Mutating a minibinder against a four helix bundle protein

The target is a four helix bundle protein from Candidatus Magasanikbacteria: MDILQKPLMQRADQLAHAVYDILPSFPAEEKFGIVSQIRRAVISIPSNIIEGYARTKSGTFVYHLEVSYGSLMELKYQLFFSCKRGYISALEYQRCWNLMDEVGRMLWKSIDTMKSKRT

The starting minibinder is: MSEEKIKEKLKEIVEKLKKGEEIKEVLKELEDILEKEKMSEKLKEVVRALILMAKLSIETGENMAEVIYKNIEKVLEQ

The predicted pose of the binder on its target:
Amino acid sequence: MDILQKPLMQRADQLAHAVYDILPSFPAEEKFGIVSQIRRAVISIPSNIIEGYARTKSGTFVYHLEVSYGSLMELKYQLFFSCKRGYISALEYQRCWNLMDEVGRMLWKSIDTMKSKRT
Amino acid sequence: MSEEKIKEKLKEIVEKLKKGEEIKEVLKELEDILEKEKMSEKLKEVVRALILMAKLSIETGENMAEVIYKNIEKVLEQ
């Protein structure tokens, strides 16, 4: 199964790498604080996409995409908060925001498409 | 030269934000700079990021004026 070649997965992977690239700039006191939370949220996004594809049922697939979407919303807040704290620059935030927006639109479209189908 | 003009406009925006100018007016100024001025892709990306901060400030109701002007100040320091 070529899950990693799917466009949604490719964008989620790009987002995960972009977020990981900015984490070293956070203050050391946040290592086990917001940095830990950001790592969990950003990895949860592709992990749940993979889980959905691996299970193949449309109802189970939608559930995992919704978990990914929830983690994306969590990440959006965490990075916004980080920008307000000065932990990341506006430029760093904007680059991650573009990827989060892309992933969000793809997740939403996939969820909406699957919900229009009956199981 | 073109970048020097843009940096002067950004300095003016910093002072306006410190004096409490509305984010909506600052957003219009930033959008004008992006649309009308020639600049490197690096500086263009910075201006887009400032525009995003201003838009988020308006949409969320969170006052992002300090975030905006501090990020401008960092750009001006090089």

All structures and binding effects here are computed, not measured.

Consider R48M, L56Q and M64Y together. Relative to the starting design, predicted affinity is sharply lowered, and no reliable binding pose emerges. Binder Arg48 only grazes target Gln94, but Leu56 in helix 3 packs against the target's Phe80 and Tyr93, and Met64 in the following loop against Phe80 and Lys84. A polar glutamine and a rigid tyrosine may suit this aromatic patch poorly. The start remains the working design.

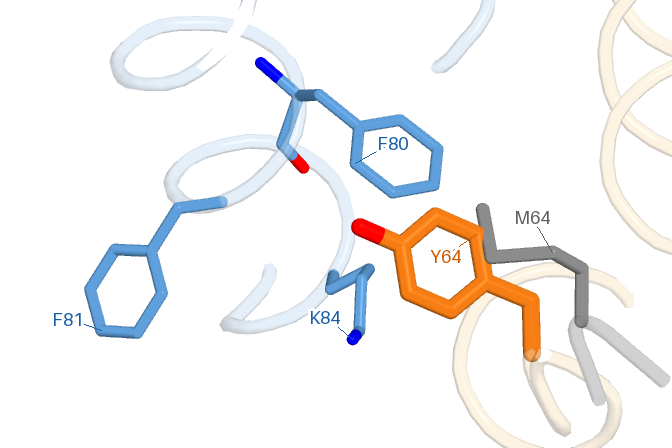
M64Y, laid onto the earlier pose near target Phe80, Phe81 and Lys84, with the old side chain gray, the new one orange and target residues blue. Only one of the repeated predictions is pictured each time, with dashes for its possible hydrogen bonds; only those that persist from model to model count as bonds in the text.

Incorporating A49V, L52M and V67T is predicted to reduce affinity greatly, leaving no dependable pose. In the working design, Ala49 sits against target Ala90, Leu91 and Gln94, Leu52 against Tyr93, Gln94 and Trp97, and Val67 against Lys84. A branched valine may crowd the space alanine fills, though any of the three could be responsible.

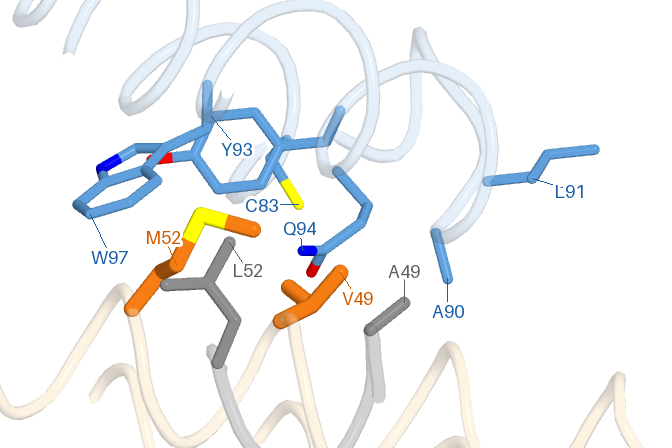
L52M and A49V, with target Ala90, Leu91, Tyr93, Gln94 and Trp97.

Next to the working design, the A49L, M53R, E62A variant is expected to bind far worse, with no convincing pose. Leucine adds bulk at position 49, and arginine brings a charge where Met53 meets the target's largely nonpolar Cys83, Ala90 and Tyr93. Alanine cannot keep the salt bridge from binder Glu62 to target Lys84. Each is a plausible cost.

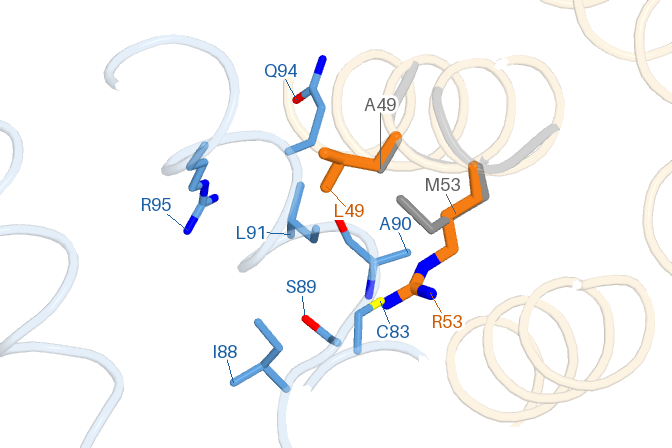
M53R and A49L, laid onto the earlier pose near target Cys83, Ala90, Leu91 and Gln94.

When E45D, E62M and V67A are modeled, the complex is destabilized. Binder Glu45 packs on target Leu91 and pairs with Arg95, whereas the shorter aspartate only brushes Leu91. Met62 still packs against target Phe80 and Lys84 but forms no salt bridge, Ala67 makes only faint contact, and binder Met53 loses Tyr93. The lost charge pairs and thinner packing probably add up.

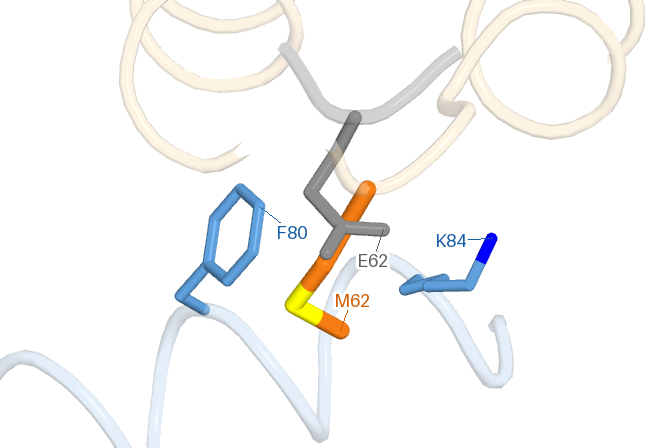
E62M beside target Phe80 and Lys84.

Take L52F, A65P and I68V. Predicted affinity is raised, and this becomes the working design. Phe52 keeps leucine's partners, target Tyr93, Gln94 and Trp97, now offering a ring to an aromatic surface. Positions 65 and 68 previously had no steady contact. Now Pro65, which may stiffen the loop, packs against target Lys84, while Val68 in helix 4 rests on Ser89 and makes a backbone-to-backbone hydrogen bond with Ala90.

The fit shifts elsewhere too. Binder Thr60 gains target Phe80, Met64 gains Cys83 and Val67 gains Gly86, while Ala49 loses Ala90, and Met53 loses Cys83 and Tyr93. No single mutation can be credited.

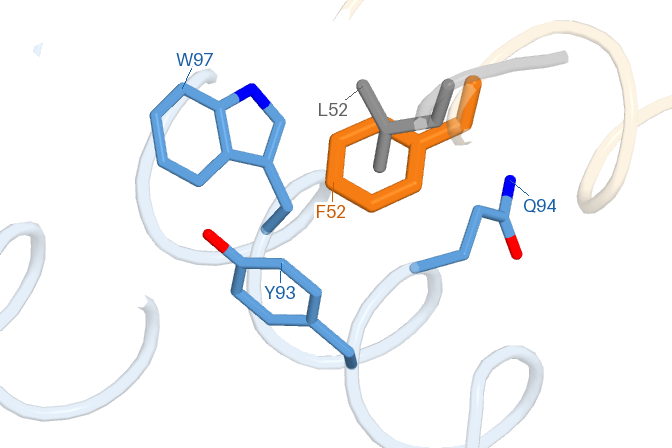
L52F with target Tyr93, Gln94 and Trp97.

Introducing Y69N is predicted to cut affinity severely, and the pose becomes uncertain. Binder Tyr69 has no steady target contact, so the contacts don't explain this. Its ring may help hold helix 4 in place.

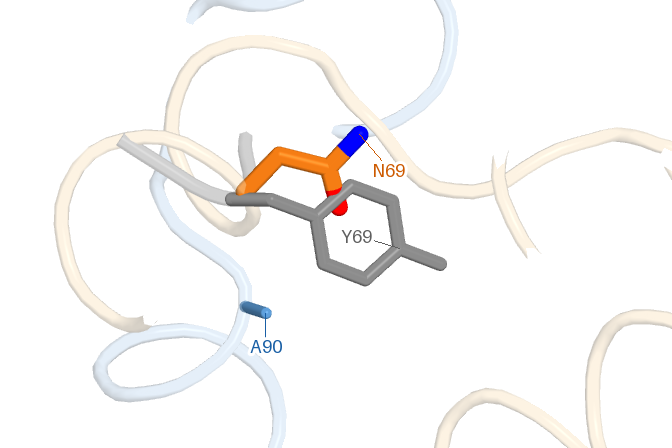
Y69N, laid onto the earlier pose near target Ala90.

Compared with the working design, the A49D variant is computed to bind much worse, with no trustworthy pose. Ala49 fits against target Leu91 and Gln94, where a carboxylate would probably be crowded and partly cut off from water. Since the valine and leucine variants also fared badly, size may matter as well as charge.

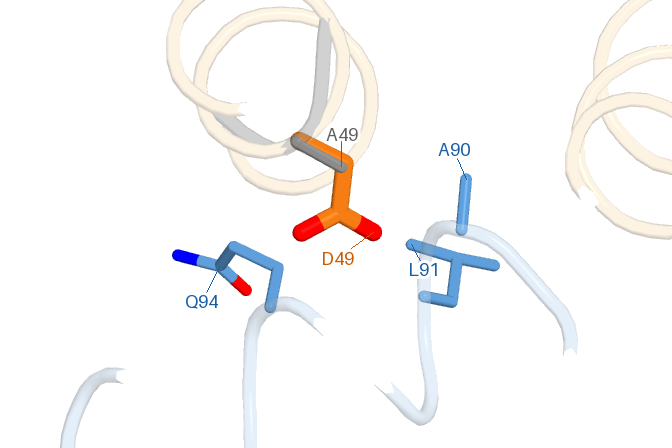
A49D, laid onto the earlier pose near target Ala90, Leu91 and Gln94.

With E62Q, M64K and V67L modeled, the complex is strongly destabilized and has no clear pose. Glutamine gives up Glu62's salt bridge to target Lys84. Lysine replaces Met64's packing on Phe80, Cys83 and Lys84 with a positive charge that Lys84 could repel. Leucine also needs more room than Val67 against target Gly86.

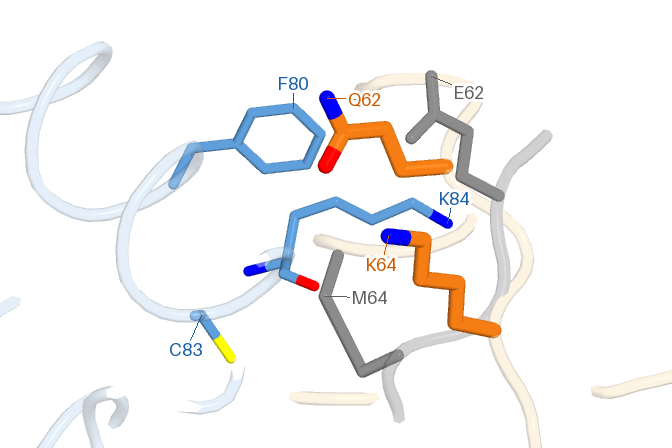
M64K and E62Q, laid onto the earlier pose near target Phe80, Cys83 and Lys84.

Consider F52L, N63A and V68I. Predicted affinity falls far below the working design's, with no reliable pose. Binder Phe52 covers target Tyr93, Gln94 and Trp97, Asn63 hydrogen bonds to Lys84 through its backbone, and Val68 lies against Ser89 and Ala90. Leu52 and Ile68 both allowed a pose in the starting design, so the trouble may be their combination with Pro65, or a change in loop shape from Ala63.

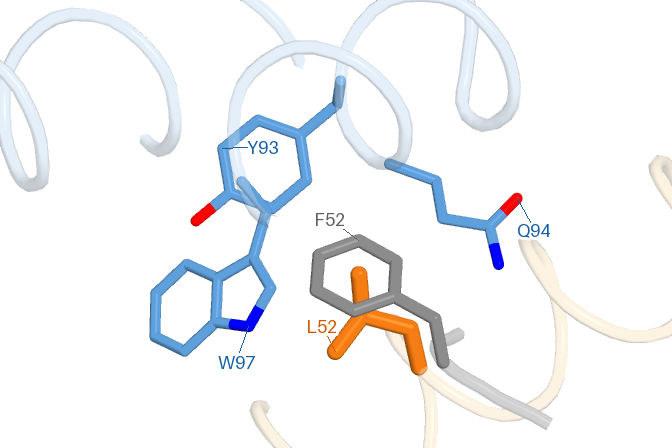
F52L with target Tyr93, Gln94 and Trp97.

Incorporating I72F is expected to reduce affinity greatly, and no convincing pose remains. Binder Ile72, in helix 4, packs against target Leu91. Phenylalanine is also hydrophobic, so its larger, flat shape is the likelier problem.

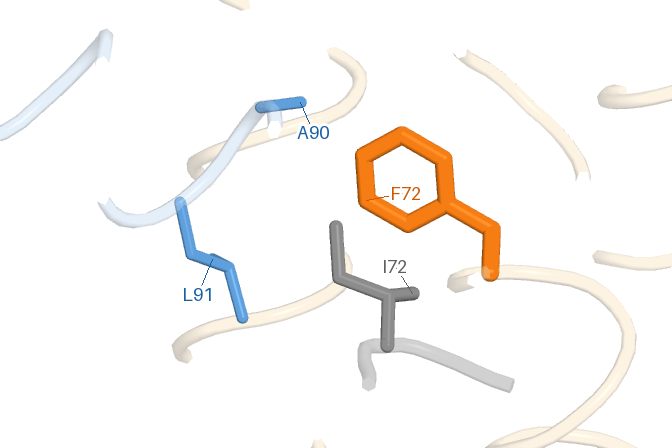
I72F beside target Ala90 and Leu91.

Next to the working design, the E45N, R48E, L56M variant is predicted to bind far worse. Positions 45 and 48 only skim target Leu91 and Gln94, both before and after. The visible change is at 56, where methionine leaves leucine's partners, target Phe80 and Tyr93, for Trp97. That suggests the original packing matters, although the altered charges could contribute.

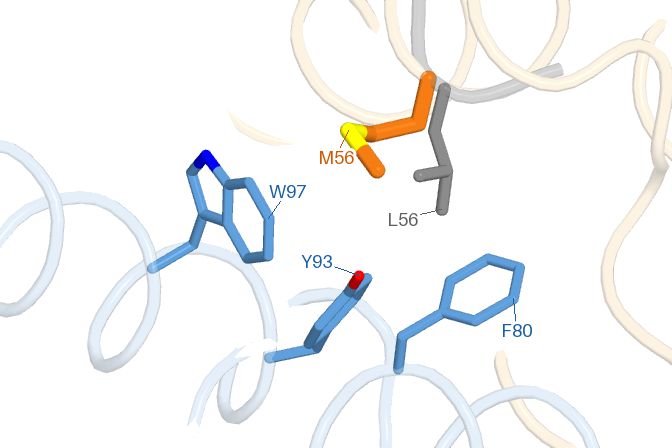
L56M with target Phe80, Tyr93 and Trp97.

When E45V, A49E and N71G are modeled, the complex is heavily destabilized and its pose is unresolved. Binder Glu45 and Asn71 only lightly touch the target around Leu91. Glutamate brings bulk and charge to Ala49's spot against Leu91 and Gln94, consistent with the A49D result, and glycine may also loosen helix 4.

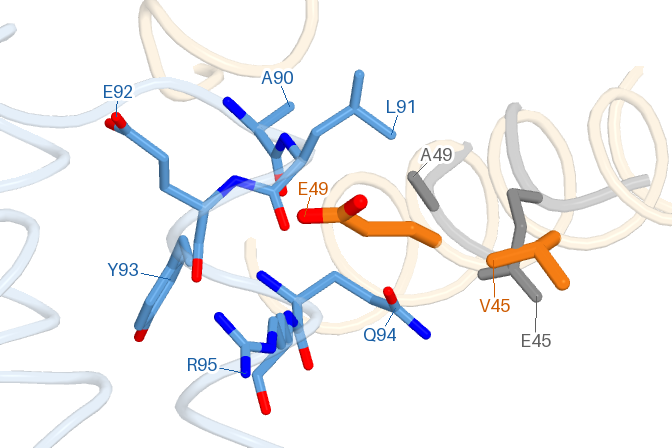
A49E and E45V, laid onto the earlier pose near target Leu91, Gln94 and Arg95.

Take M53Y alone. Predicted affinity is sharply lowered, with no dependable pose. Binder Met53 packs against the target's small Ala90. A flexible, nonpolar chain can adapt to that space, whereas a rigid ring with a hydroxyl probably cannot.

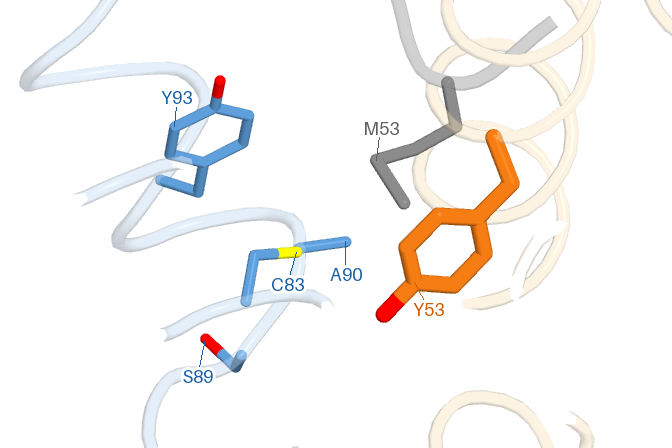
M53Y with target Cys83, Ser89, Ala90 and Tyr93.

Combining M53E, L56F and M64I is computed to reduce affinity greatly, and the pose is unclear. Glutamate brings a charge toward target Ala90, phenylalanine enlarges the side chain against Phe80 and Tyr93, and isoleucine shortens the reach toward Phe80, Cys83 and Lys84. The last two are still hydrophobic, but may have the wrong shapes.

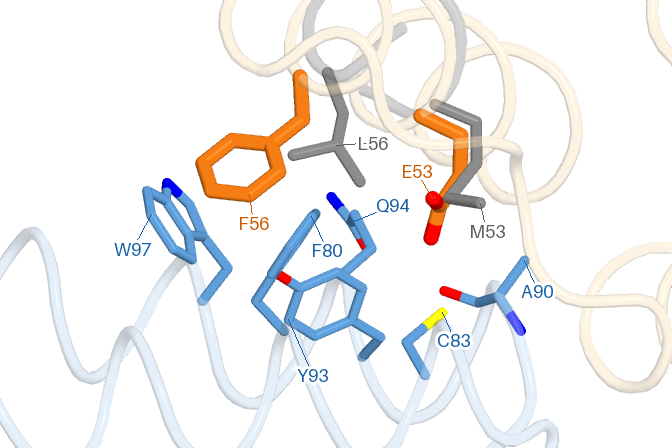
M53E and L56F, laid onto the earlier pose near target Phe80, Cys83, Ala90 and Tyr93.

Compared with the working design, the N71E variant is predicted to bind better, and it is carried forward. Binder Asn71 only grazes target Ser89 and Leu91, while Glu71 hydrogen bonds to Ser89 and packs against Leu91. The longer side chain apparently lets its carboxylate reach the serine while its carbons lie along the leucine.

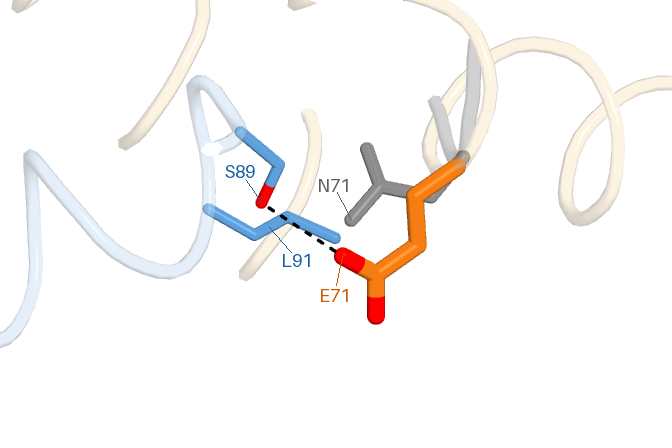
N71E with target Ser89 and Leu91.

When R48Q is modeled, the complex is essentially unaffected, and the working design keeps arginine. Both side chains just brush target Gln94, so the positive charge seems to add little here.

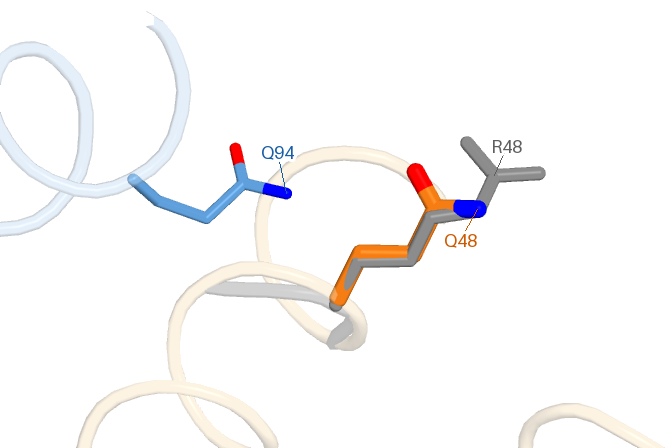
R48Q beside target Gln94.

Consider K55R. Predicted affinity is neither clearly raised nor lowered, and lysine stays. Neither side chain makes steady target contact from this helix 3 position, and the charge is unchanged.

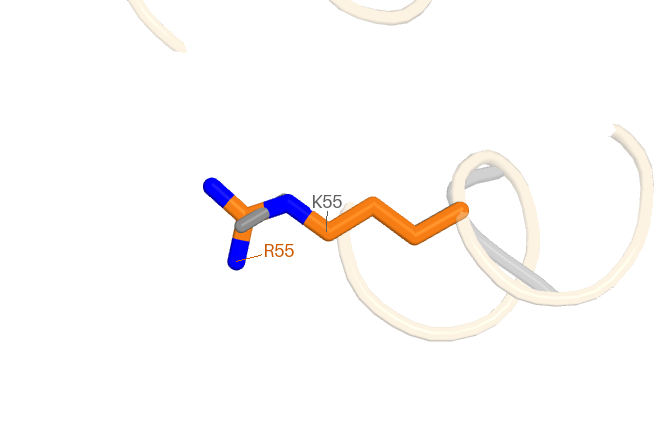
K55R, with no target residue close enough to be drawn.

The best design carries L52F, A65P, I68V and N71E. It has a confidently modeled interface and is predicted to bind far better than the start: MSEEKIKEKLKEIVEKLKKGEEIKEVLKELEDILEKEKMSEKLKEVVRALIFMAKLSIETGENMPEVVYKEIEKVLEQ

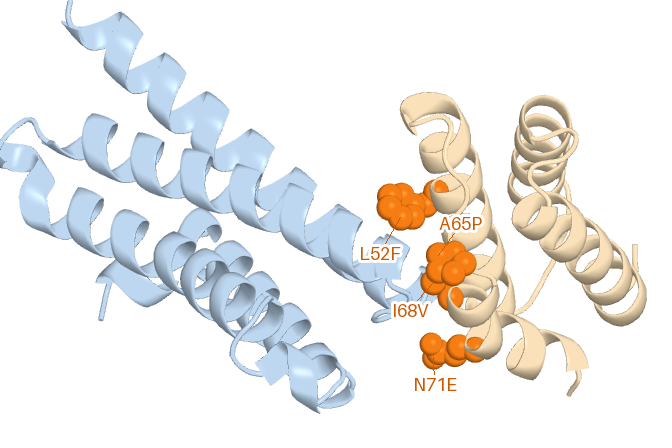
The final complex, with the target pale blue, the binder pale orange and the side chains that differ from the start as orange spheres.

For this target, the predictions favor closely fitted nonpolar side chains on helix 3: a small Ala49 against target Leu91 and Gln94, an aromatic Phe52 over Tyr93 and Trp97, a flexible Met53 against Ala90, and Leu56 on Phe80 and Tyr93. In the binder's loop, they favor an acidic Glu62 paired with target Lys84, with Met64 and Pro65 packed alongside. On helix 4, they favor compact valines at 67 and 68 against target Gly86 and Ser89, Glu71 reaching Ser89, and Ile72 against Leu91. The preferences at 52, 56, 62, 64, 65, 67 and 68 rest on combined mutations and are less certain.

Binder positions 48 and 55 tolerate mild changes. The predictions argue against charge or extra bulk at 49 and 53, a ring at 72, and swapping Tyr69 for a small polar residue, even though it makes no steady contact with the target.